Working out what a nanobody needs to bind an ScbR family regulator

Target, an ScbR family autoregulator-binding transcription factor from Actinomycetes (possibly one domain of it): MPRQERAERTRQLLVEAAAASFDADGYTMTGLGDVTRLSGMSKGALYFHFGSKEQLAEAVLAGSRDGLRESIREARGSGGSTIQYLIDLCHGLARRVDDDVVFRAGLRLTGDPGLDASICPSPQTSWVLMVRLLLKRAADRREVRTDAPVEVTATLLAAAVTGVEVLARQDSQWLDREVITRLWRAVLPALVPPEELARLDASGSNLEPDPPFPAPDAMSPEPGTAGCSRLDATPA
Binder, the starting nanobody: QVQLVESGGGLVQAGGSLRLSCAASGSISSSAYMGWYRQAPGKQRELVAAIISKNHIVYADSVKGRFTLSRDNAKNTVYLQMNSLKPEDTAVYYCNVPSPGDYWGQGTQVTVSS

Structure prediction before any mutation:
């Protein structure tokens, strides 16, 4: 393995170990010794990549924004429906909260009083904006009821995603496909007209089953960027 | 509230194999950190292998190529396959899920005779 690739793999392992500790204990109660213990890496290896706990947290936050971007790209929206796209995106995000410790830890770090996150926007800020833009697009395309309260619905969906994430910290069953499906079934009749409701799949379209756990050493994921990235475009 | 139950330890001759299991009860994420540590008499507990994330497993240098860690998410169980065992692998093996609670199993004895 080339030296540059080995260093980047080590960096990513440290970010993931930090994420595991941040997810379990929060920012304040995580020490650098916890990160070295969980990763099996030396203090020297840790300090080579990160000068502080704050830099580790920034890397976790950056990785969580990359995870949000990936989920945005992966959601399909069968039949070109903007509402179906949003349903699919919510199901995909629930899977990512369950599957991706960096994504989950980044959500937990948002609003932590021990962390100055003023430089990089949080994943929740990006999520609120995305929901608002998608609902506006759906209204412009006449996918929603003419009497639908689009801004209130955007607020409700943003609050629901946050609430489900918080509840999932105590019981991951809150992320189950059936739970997310039932929430959508409760919301959709007030949001969309009956003819559109009949076309929608509240359980999500084009979702893959959970994959089996991969074999050891099967691959390294490409790491997220070290710097902050602005969340870009509304999906097509 | 998670409880961890280790099994699969025992006495084996050098060069032999054992498979350890750690079953977690309670609700934990399918991507939660789960690791195996070991402690020989008079030594500190050391990391053997851990699933850090969905895609990353780490191994101590002393066990690379001989031990394989895997996870059955449906059963919330990790397995440590230990091949080509050496007397130096003799230890109590503990399963760990980090805080809150820093859950550890009770340990399972692995003894490798010469």

Numbering runs sequentially along each chain. The binder's first loop (CDR1) lies against target residues Asp98, Asp99 and Arg104, where its serines form hydrogen bonds. Its second loop (CDR2) runs along Leu13 and Glu16. Its third loop (CDR3) sits near Ala24, Asp25, Arg37 and Leu38. The site is thus rich in acids, with a few arginines and some greasy patches between them. All structures and effects below are computed by a predictive model, and no experiment has confirmed them. Each mutant is compared with the parent sequence, meaning the best design so far.

Problem: Does P100G, in CDR3, improve predicted binding to the target?

Solution: Yes, the model expects better binding. Pro100 makes only slight contact with the target's Ala24 and Asp25, whereas the backbone of Gly100 hydrogen-bonds to Asp25, and the whole pose shifts. Glycine is smaller and more flexible than proline, which probably lets the loop settle closer. P100G joins the parent sequence.

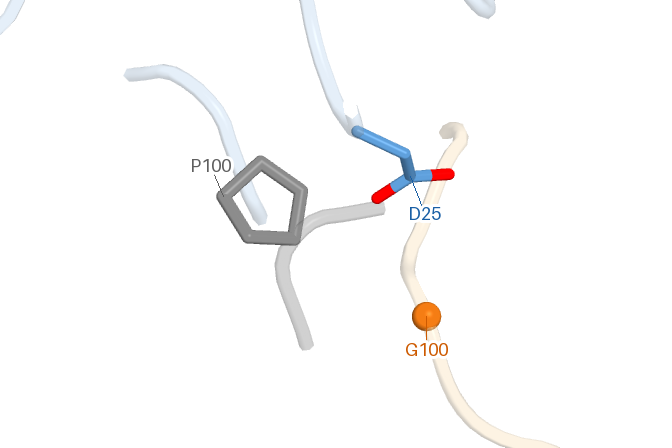
Close-up of P100G, with the old side chain in gray, the new one in orange and the target's Asp25 in blue; the old binder is laid onto the new pose. Throughout, dashed lines are the polar contacts of just the one model drawn; a bond that most other predictions lack is treated as absent in the text.

Problem: If S99K were made, in CDR3, would predicted binding suffer?

Solution: Yes, it would suffer. Lysine looks promising beside the target's Asp25, but Lys99 touches that acid as lightly as Ser99 does and forms no salt bridge. The pose shifts, and the binder's Tyr37 loses its hydrogen bond to the target's Arg37, which may account for the drop. The parent sequence stands.

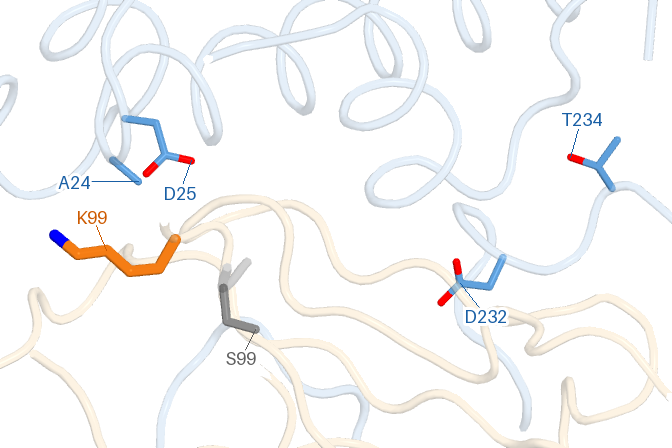
Close-up of S99K, with target residues Ala24, Asp25, Asp232 and Thr234.

Problem: Is the S31N + S53I mutant, altered in CDR1 and CDR2, predicted to bind the target worse?

Solution: Yes, much worse; the model no longer places the binder with confidence. In the parent sequence, Ser31 hydrogen-bonds to Arg104 and the backbone of Asp98, and Ser53 hydrogen-bonds to Glu16. Isoleucine cannot replace that last bond, a likely part of the loss, but the pair does not show which substitution matters more. Neither is kept.

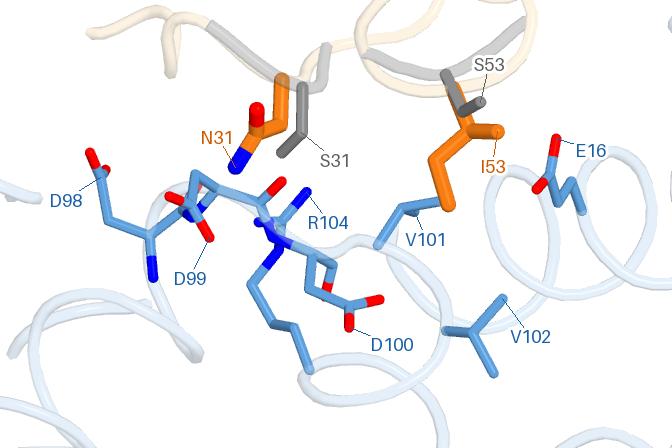
Close-up of S31N + S53I, laid onto the earlier design's pose, with target residues including Glu16, Asp98, Asp99 and Arg104.

Problem: After S27L + I52R, in CDR1 and CDR2, does the binder bind the target more or less avidly, by prediction?

Solution: Far less avidly, it seems, and the predicted pose becomes unreliable. Ser27 has no steady contact to lose, while Ile52 packs against Glu16. An arginine there should suit the acid's charge, so the contacts do not explain the result. Both substitutions are dropped.

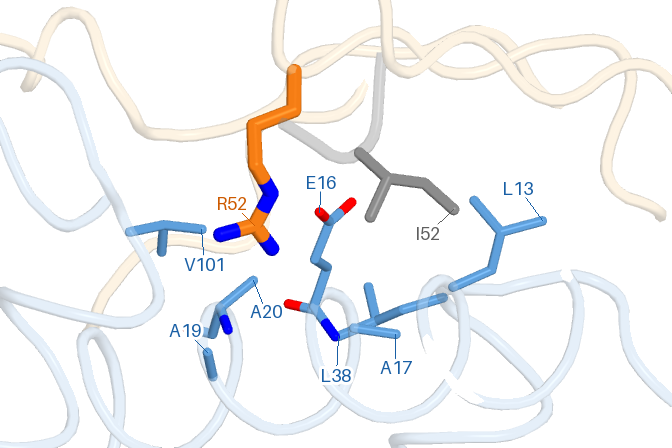
Close-up of I52R, laid onto the earlier design's pose, with target residues including Leu13, Glu16, Leu38 and Val101.

Problem: Is predicted binding preserved in the S27D + S99E mutant, altered in CDR1 and CDR3?

Solution: No, it is sharply reduced, again without a trustworthy pose. Ser27 has no steady partner, and Ser99 only grazes Asp25. Both replacements bring negative charge to an acid-rich surface, so repulsion is a plausible cause, though the two are not separated. The parent sequence is unchanged.

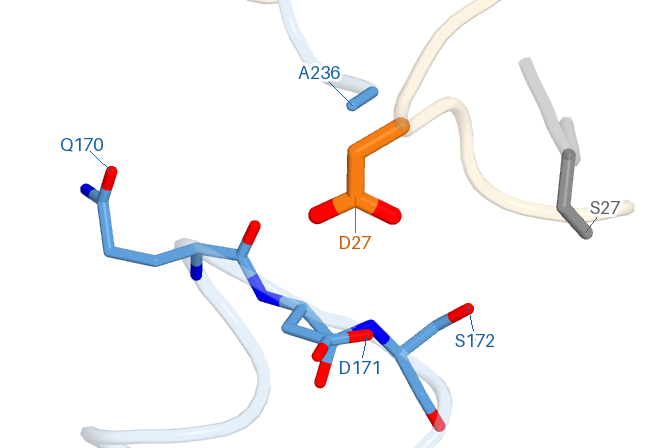
Close-up of S27D, laid onto the earlier design's pose, with target residues Gln170, Asp171, Ser172 and Ala236.

Problem: Would S29W + G101K, in CDR1 and CDR3, help or hurt the modelled interaction?

Solution: Help, and by a large margin. Ser29 hydrogen-bonds to the backbone of Asp98; Trp29 instead packs across Val97, Asp98, Arg104, Ala168, Arg169, Ser172 and Leu175. Lys101 gains a salt bridge with Asp34, where Gly101 had no steady contact. The pose shifts, giving up the hydrogen bonds from Tyr37 and Gly100. The broad aromatic surface probably contributes, but this mutant alone cannot divide the credit. Both substitutions are carried forward.

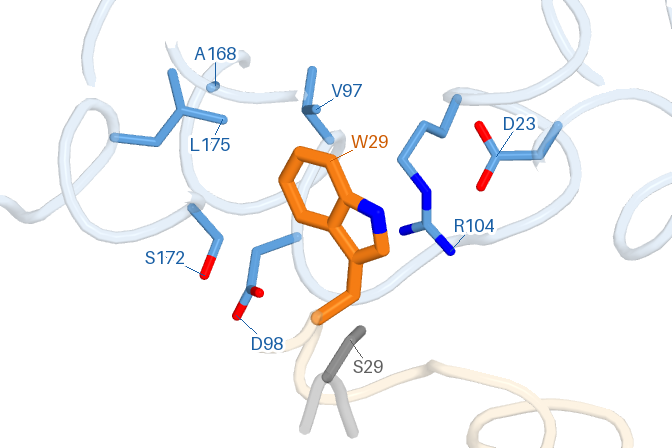
Close-up of S29W, with target residues including Val97, Asp98, Arg104, Ala168 and Leu175.

Problem: Does I28Y + Y33E + H56W, spread over CDR1 and CDR2, improve predicted binding?

Solution: No, it makes binding far worse, and no dependable pose results. Tyr33 packs on Ala20 and Leu38 and hydrogen-bonds to the backbone of Leu38. His56 packs on Leu13 and Glu16 and hydrogen-bonds to Glu16, while the backbone of Ile28 hydrogen-bonds to Ser172. A charged glutamate suits the greasy patch under Tyr33 poorly, a likely factor among three. All are rejected.

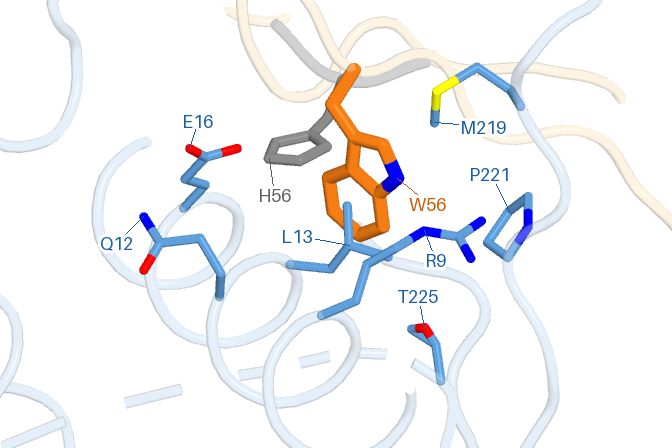
Close-up of H56W, laid onto the earlier design's pose, with target residues including Arg9, Gln12, Leu13 and Glu16.

Problem: If K54M + H56K + K101S were made, in CDR2 and CDR3, would predicted binding suffer?

Solution: Yes, severely, and the model loses confidence in the pose. Lys54 pairs with Asp99 and Lys101 with Asp34; methionine and serine carry no charge to keep those salt bridges. That probably hurts, though H56K also disturbs the contacts with Leu13 and Glu16. The parent sequence stays.

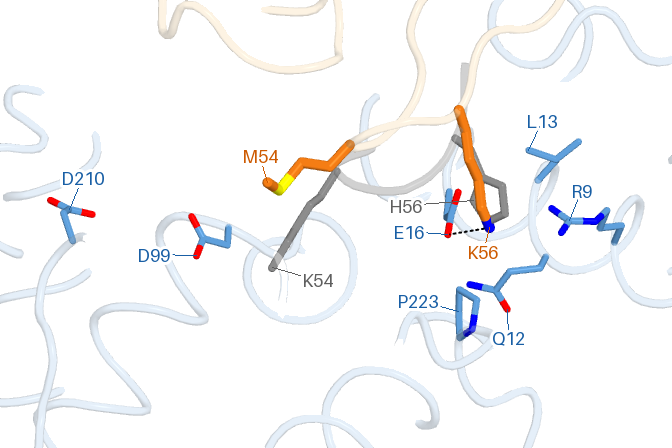
Close-up of H56K + K54M, with target residues including Leu13, Glu16 and Asp99.

Problem: Is the Y33E + Y59K mutant, altered in CDR1 and CDR2, predicted to bind the target worse?

Solution: Yes, far worse, with no settled pose. Tyr33 again gives up its packing on Ala20 and Leu38, and Tyr59 its packing on Pro216. Replacing two aromatic rings with charged chains likely removes greasy contact, but the shares are unknown. Neither substitution is kept.

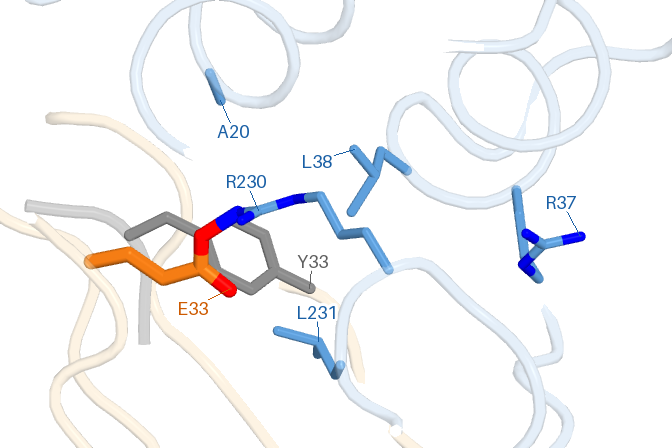
Close-up of Y33E, with target residues including Ala20, Arg37 and Leu38.

Problem: After W29S, in CDR1, does the binder bind the target more or less avidly, by prediction?

Solution: Less avidly, it seems. Ser29 hydrogen-bonds to Arg104 and the backbone of Asp98, but the wide packing of Trp29 disappears, along with hydrogen bonds from Ser30 and Ser31 to Asp98. This single substitution isolates the position: with Lys101 present, tryptophan is predicted to beat serine, probably through its larger contact surface. Trp29 stays.

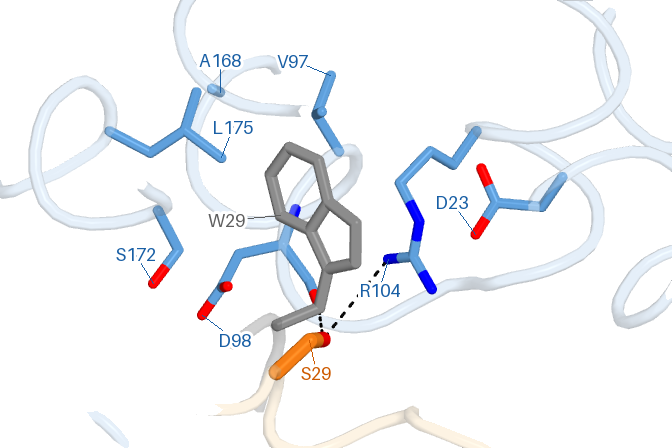
Close-up of W29S, with target residues including Val97, Asp98, Arg104, Ala168 and Leu175.

Problem: Is predicted binding preserved in the S27T + S31R mutant, both in CDR1?

Solution: No, it is reduced. Ser27 loses a hydrogen bond to Asp171. Arg31 packs on Asp98 and Arg104, but its positive charge sits close to that of Arg104, a probable penalty. The pose shifts, Trp29 loses its packing on Asp98, and a new salt bridge from Lys54 to Asp98 does not make up the difference. The parent sequence is retained.

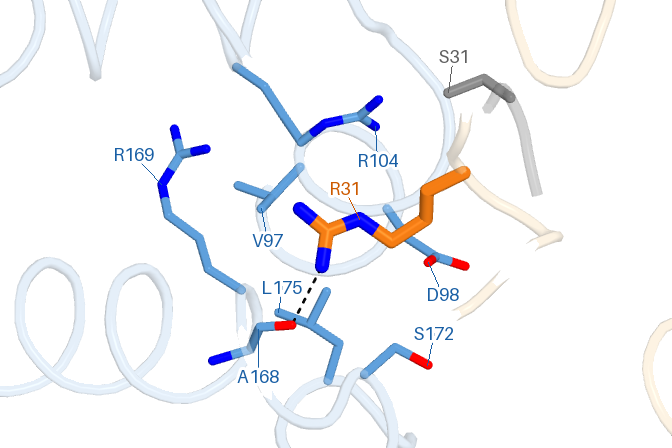
Close-up of S31R, with target residues including Asp98, Arg104, Ala168 and Ser172.

Problem: Would Y33H + P98S, in CDR1 and CDR3, help or hurt the modelled interaction?

Solution: Hurt, and badly. His33 still packs on Leu38 but loses Ala20 and the hydrogen bond to Leu38's backbone. Ser98 merely grazes Ala24, where Pro98 packs on Ala20 and Leu38 and its backbone hydrogen-bonds to Arg37. The smaller, polar serine probably covers the greasy patch less well. The shifted pose also loses the salt bridge from Lys101 to Asp34. Both substitutions are discarded.

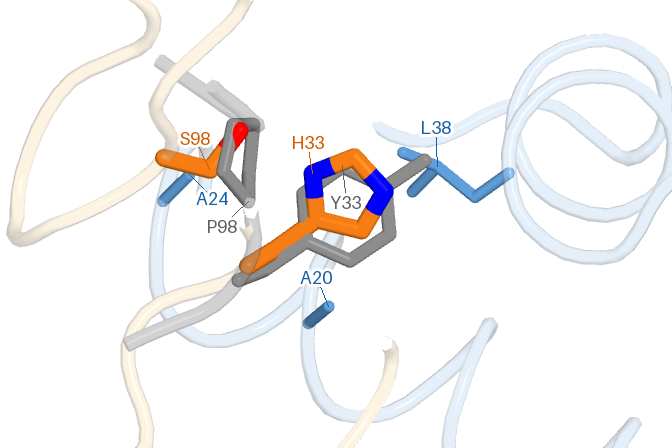
Close-up of P98S + Y33H, with the old binder laid onto the new pose and target residues Ala20, Ala24 and Leu38.

Problem: Does P98L + S99D + K101G, all in CDR3, improve predicted binding?

Solution: Yes, it improves. Leu98 packs on Ala20, Ala24 and Leu38, though the backbone hydrogen bond from Pro98 to Arg37 is gone. Gly101 trades the salt bridge with Asp34 for a backbone-to-backbone hydrogen bond with Ala24. Asp99 has no steady contact. Elsewhere, Tyr37 hydrogen-bonds to Arg37 and Asp102 forms a salt bridge with it, despite lying near Asp25. Leucine's greasy side chain suits its neighbors, but the three effects are not separated. All three enter the parent sequence.

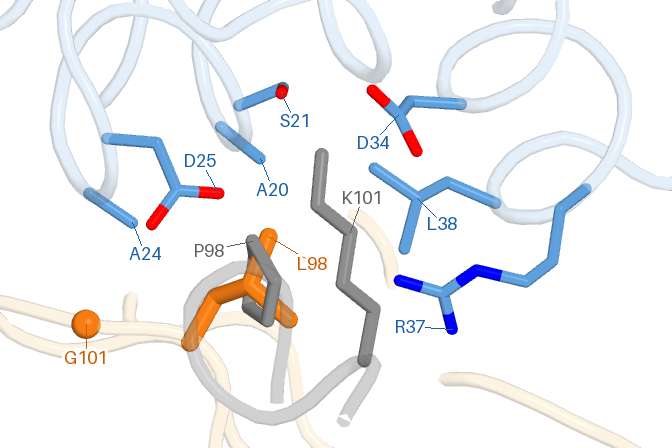
Close-up of P98L + K101G, with target residues including Ala20, Ala24, Asp34, Arg37 and Leu38.

Problem: If N55D were made, in CDR2, would predicted binding suffer?

Solution: No, it would hold about steady. Neither Asn55 nor Asp55 has a steady contact with the target, which fits the lack of effect. The parent sequence keeps Asn55.

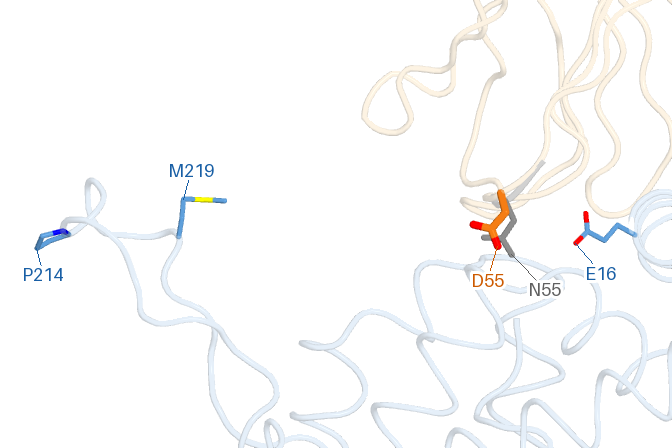
Close-up of N55D, with target residues Glu16, Pro214 and Met219.

Problem: Is the Y33L + G100K + G101L mutant, altered in CDR1 and CDR3, predicted to bind the target worse?

Solution: Yes, far worse, and the binder adopts a different pose. Leu33 packs on Ile72 instead of Leu38, Lys100 finds no steady partner, and Leu101 only brushes Leu129, losing the backbone bond to Ala24. The larger side chains may not fit where two glycines sat, but the trio leaves the cause open. None is kept.

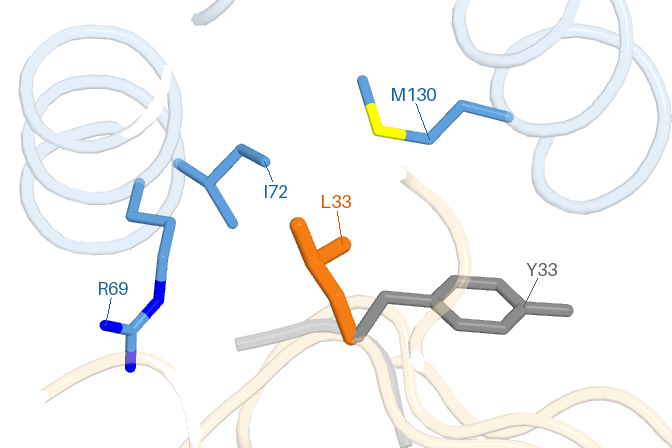
Close-up of Y33L, with the old binder laid onto the new pose and target residues Arg69, Ile72 and Met130.

Problem: After S31L + I57V, in CDR1 and CDR2, does the binder bind the target more or less avidly, by prediction?

Solution: Far less avidly, it seems. Leu31 still packs on Asp99 but loses the hydrogen bonds to Asp98 and Arg104, which a greasy side chain cannot make. Val57 gains packing on Pro216. The pose shifts, and Trp29 loses its contacts with Val97 and Ala168. The loss at Ser31 is the likelier cause, though not proven. The parent sequence remains.

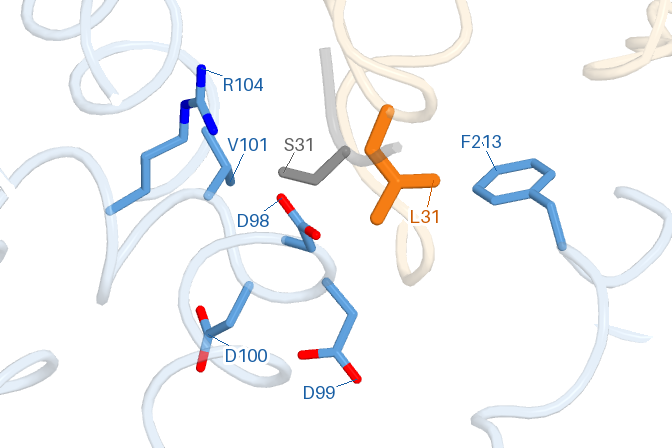
Close-up of S31L, with target residues including Asp98, Asp99 and Arg104.

The best design is therefore the one reached with P98L + S99D + K101G. It differs from the start by S29W, P98L, S99D and P100G, position 101 having returned to glycine, and its predicted binding is far better than the start's.

Final binder sequence: QVQLVESGGGLVQAGGSLRLSCAASGSIWSSAYMGWYRQAPGKQRELVAAIISKNHIVYADSVKGRFTLSRDNAKNTVYLQMNSLKPEDTAVYYCNVLDGGDYWGQGTQVTVSS

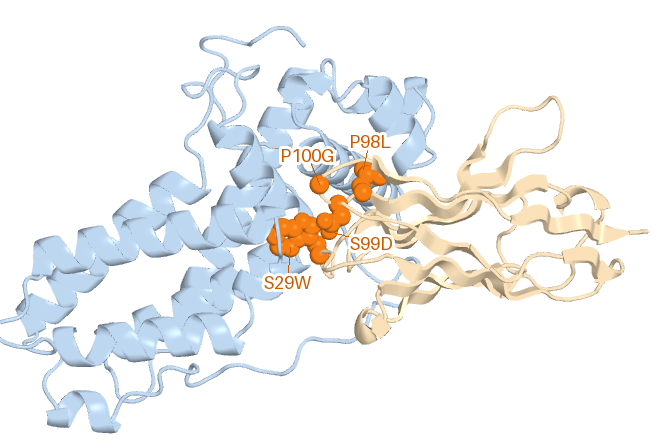
The whole final complex, with the target in pale blue, the binder in pale orange and the side chains that differ from the start as orange spheres.

What does this target want from a binder? The predictions favor a broad aromatic side chain at position 29, spread over Val97, Arg104, Ala168 and Leu175; here tryptophan against serine was tested alone. They favor a small, polar serine at 31, beside Asp98 and Arg104, since asparagine, arginine and leucine all appear in weaker mutants, each with a partner substitution. Tyrosine seems best at 33, where it meets Leu38 with both packing and a hydrogen bond; glutamate, histidine and leucine all accompany large losses, though never alone.

In CDR2, keeping Lys54 near Asp99, and Ser53 and His56 near Glu16, is the cautious choice, as their replacements were tried only in combinations that failed. In CDR3, a greasy residue at 98 suits Ala20, Ala24 and Leu38, and glycine at 100 is predicted to beat proline. Glycine at 101 works in the best design, although lysine there also featured in an improved one. Asp102 is worth keeping for its salt bridge with Arg37.

Things to avoid are charge on the greasy patch under Tyr33, positive charge beside Arg104, and the assumption that an opposite charge nearby will always form a salt bridge, as Lys99 shows.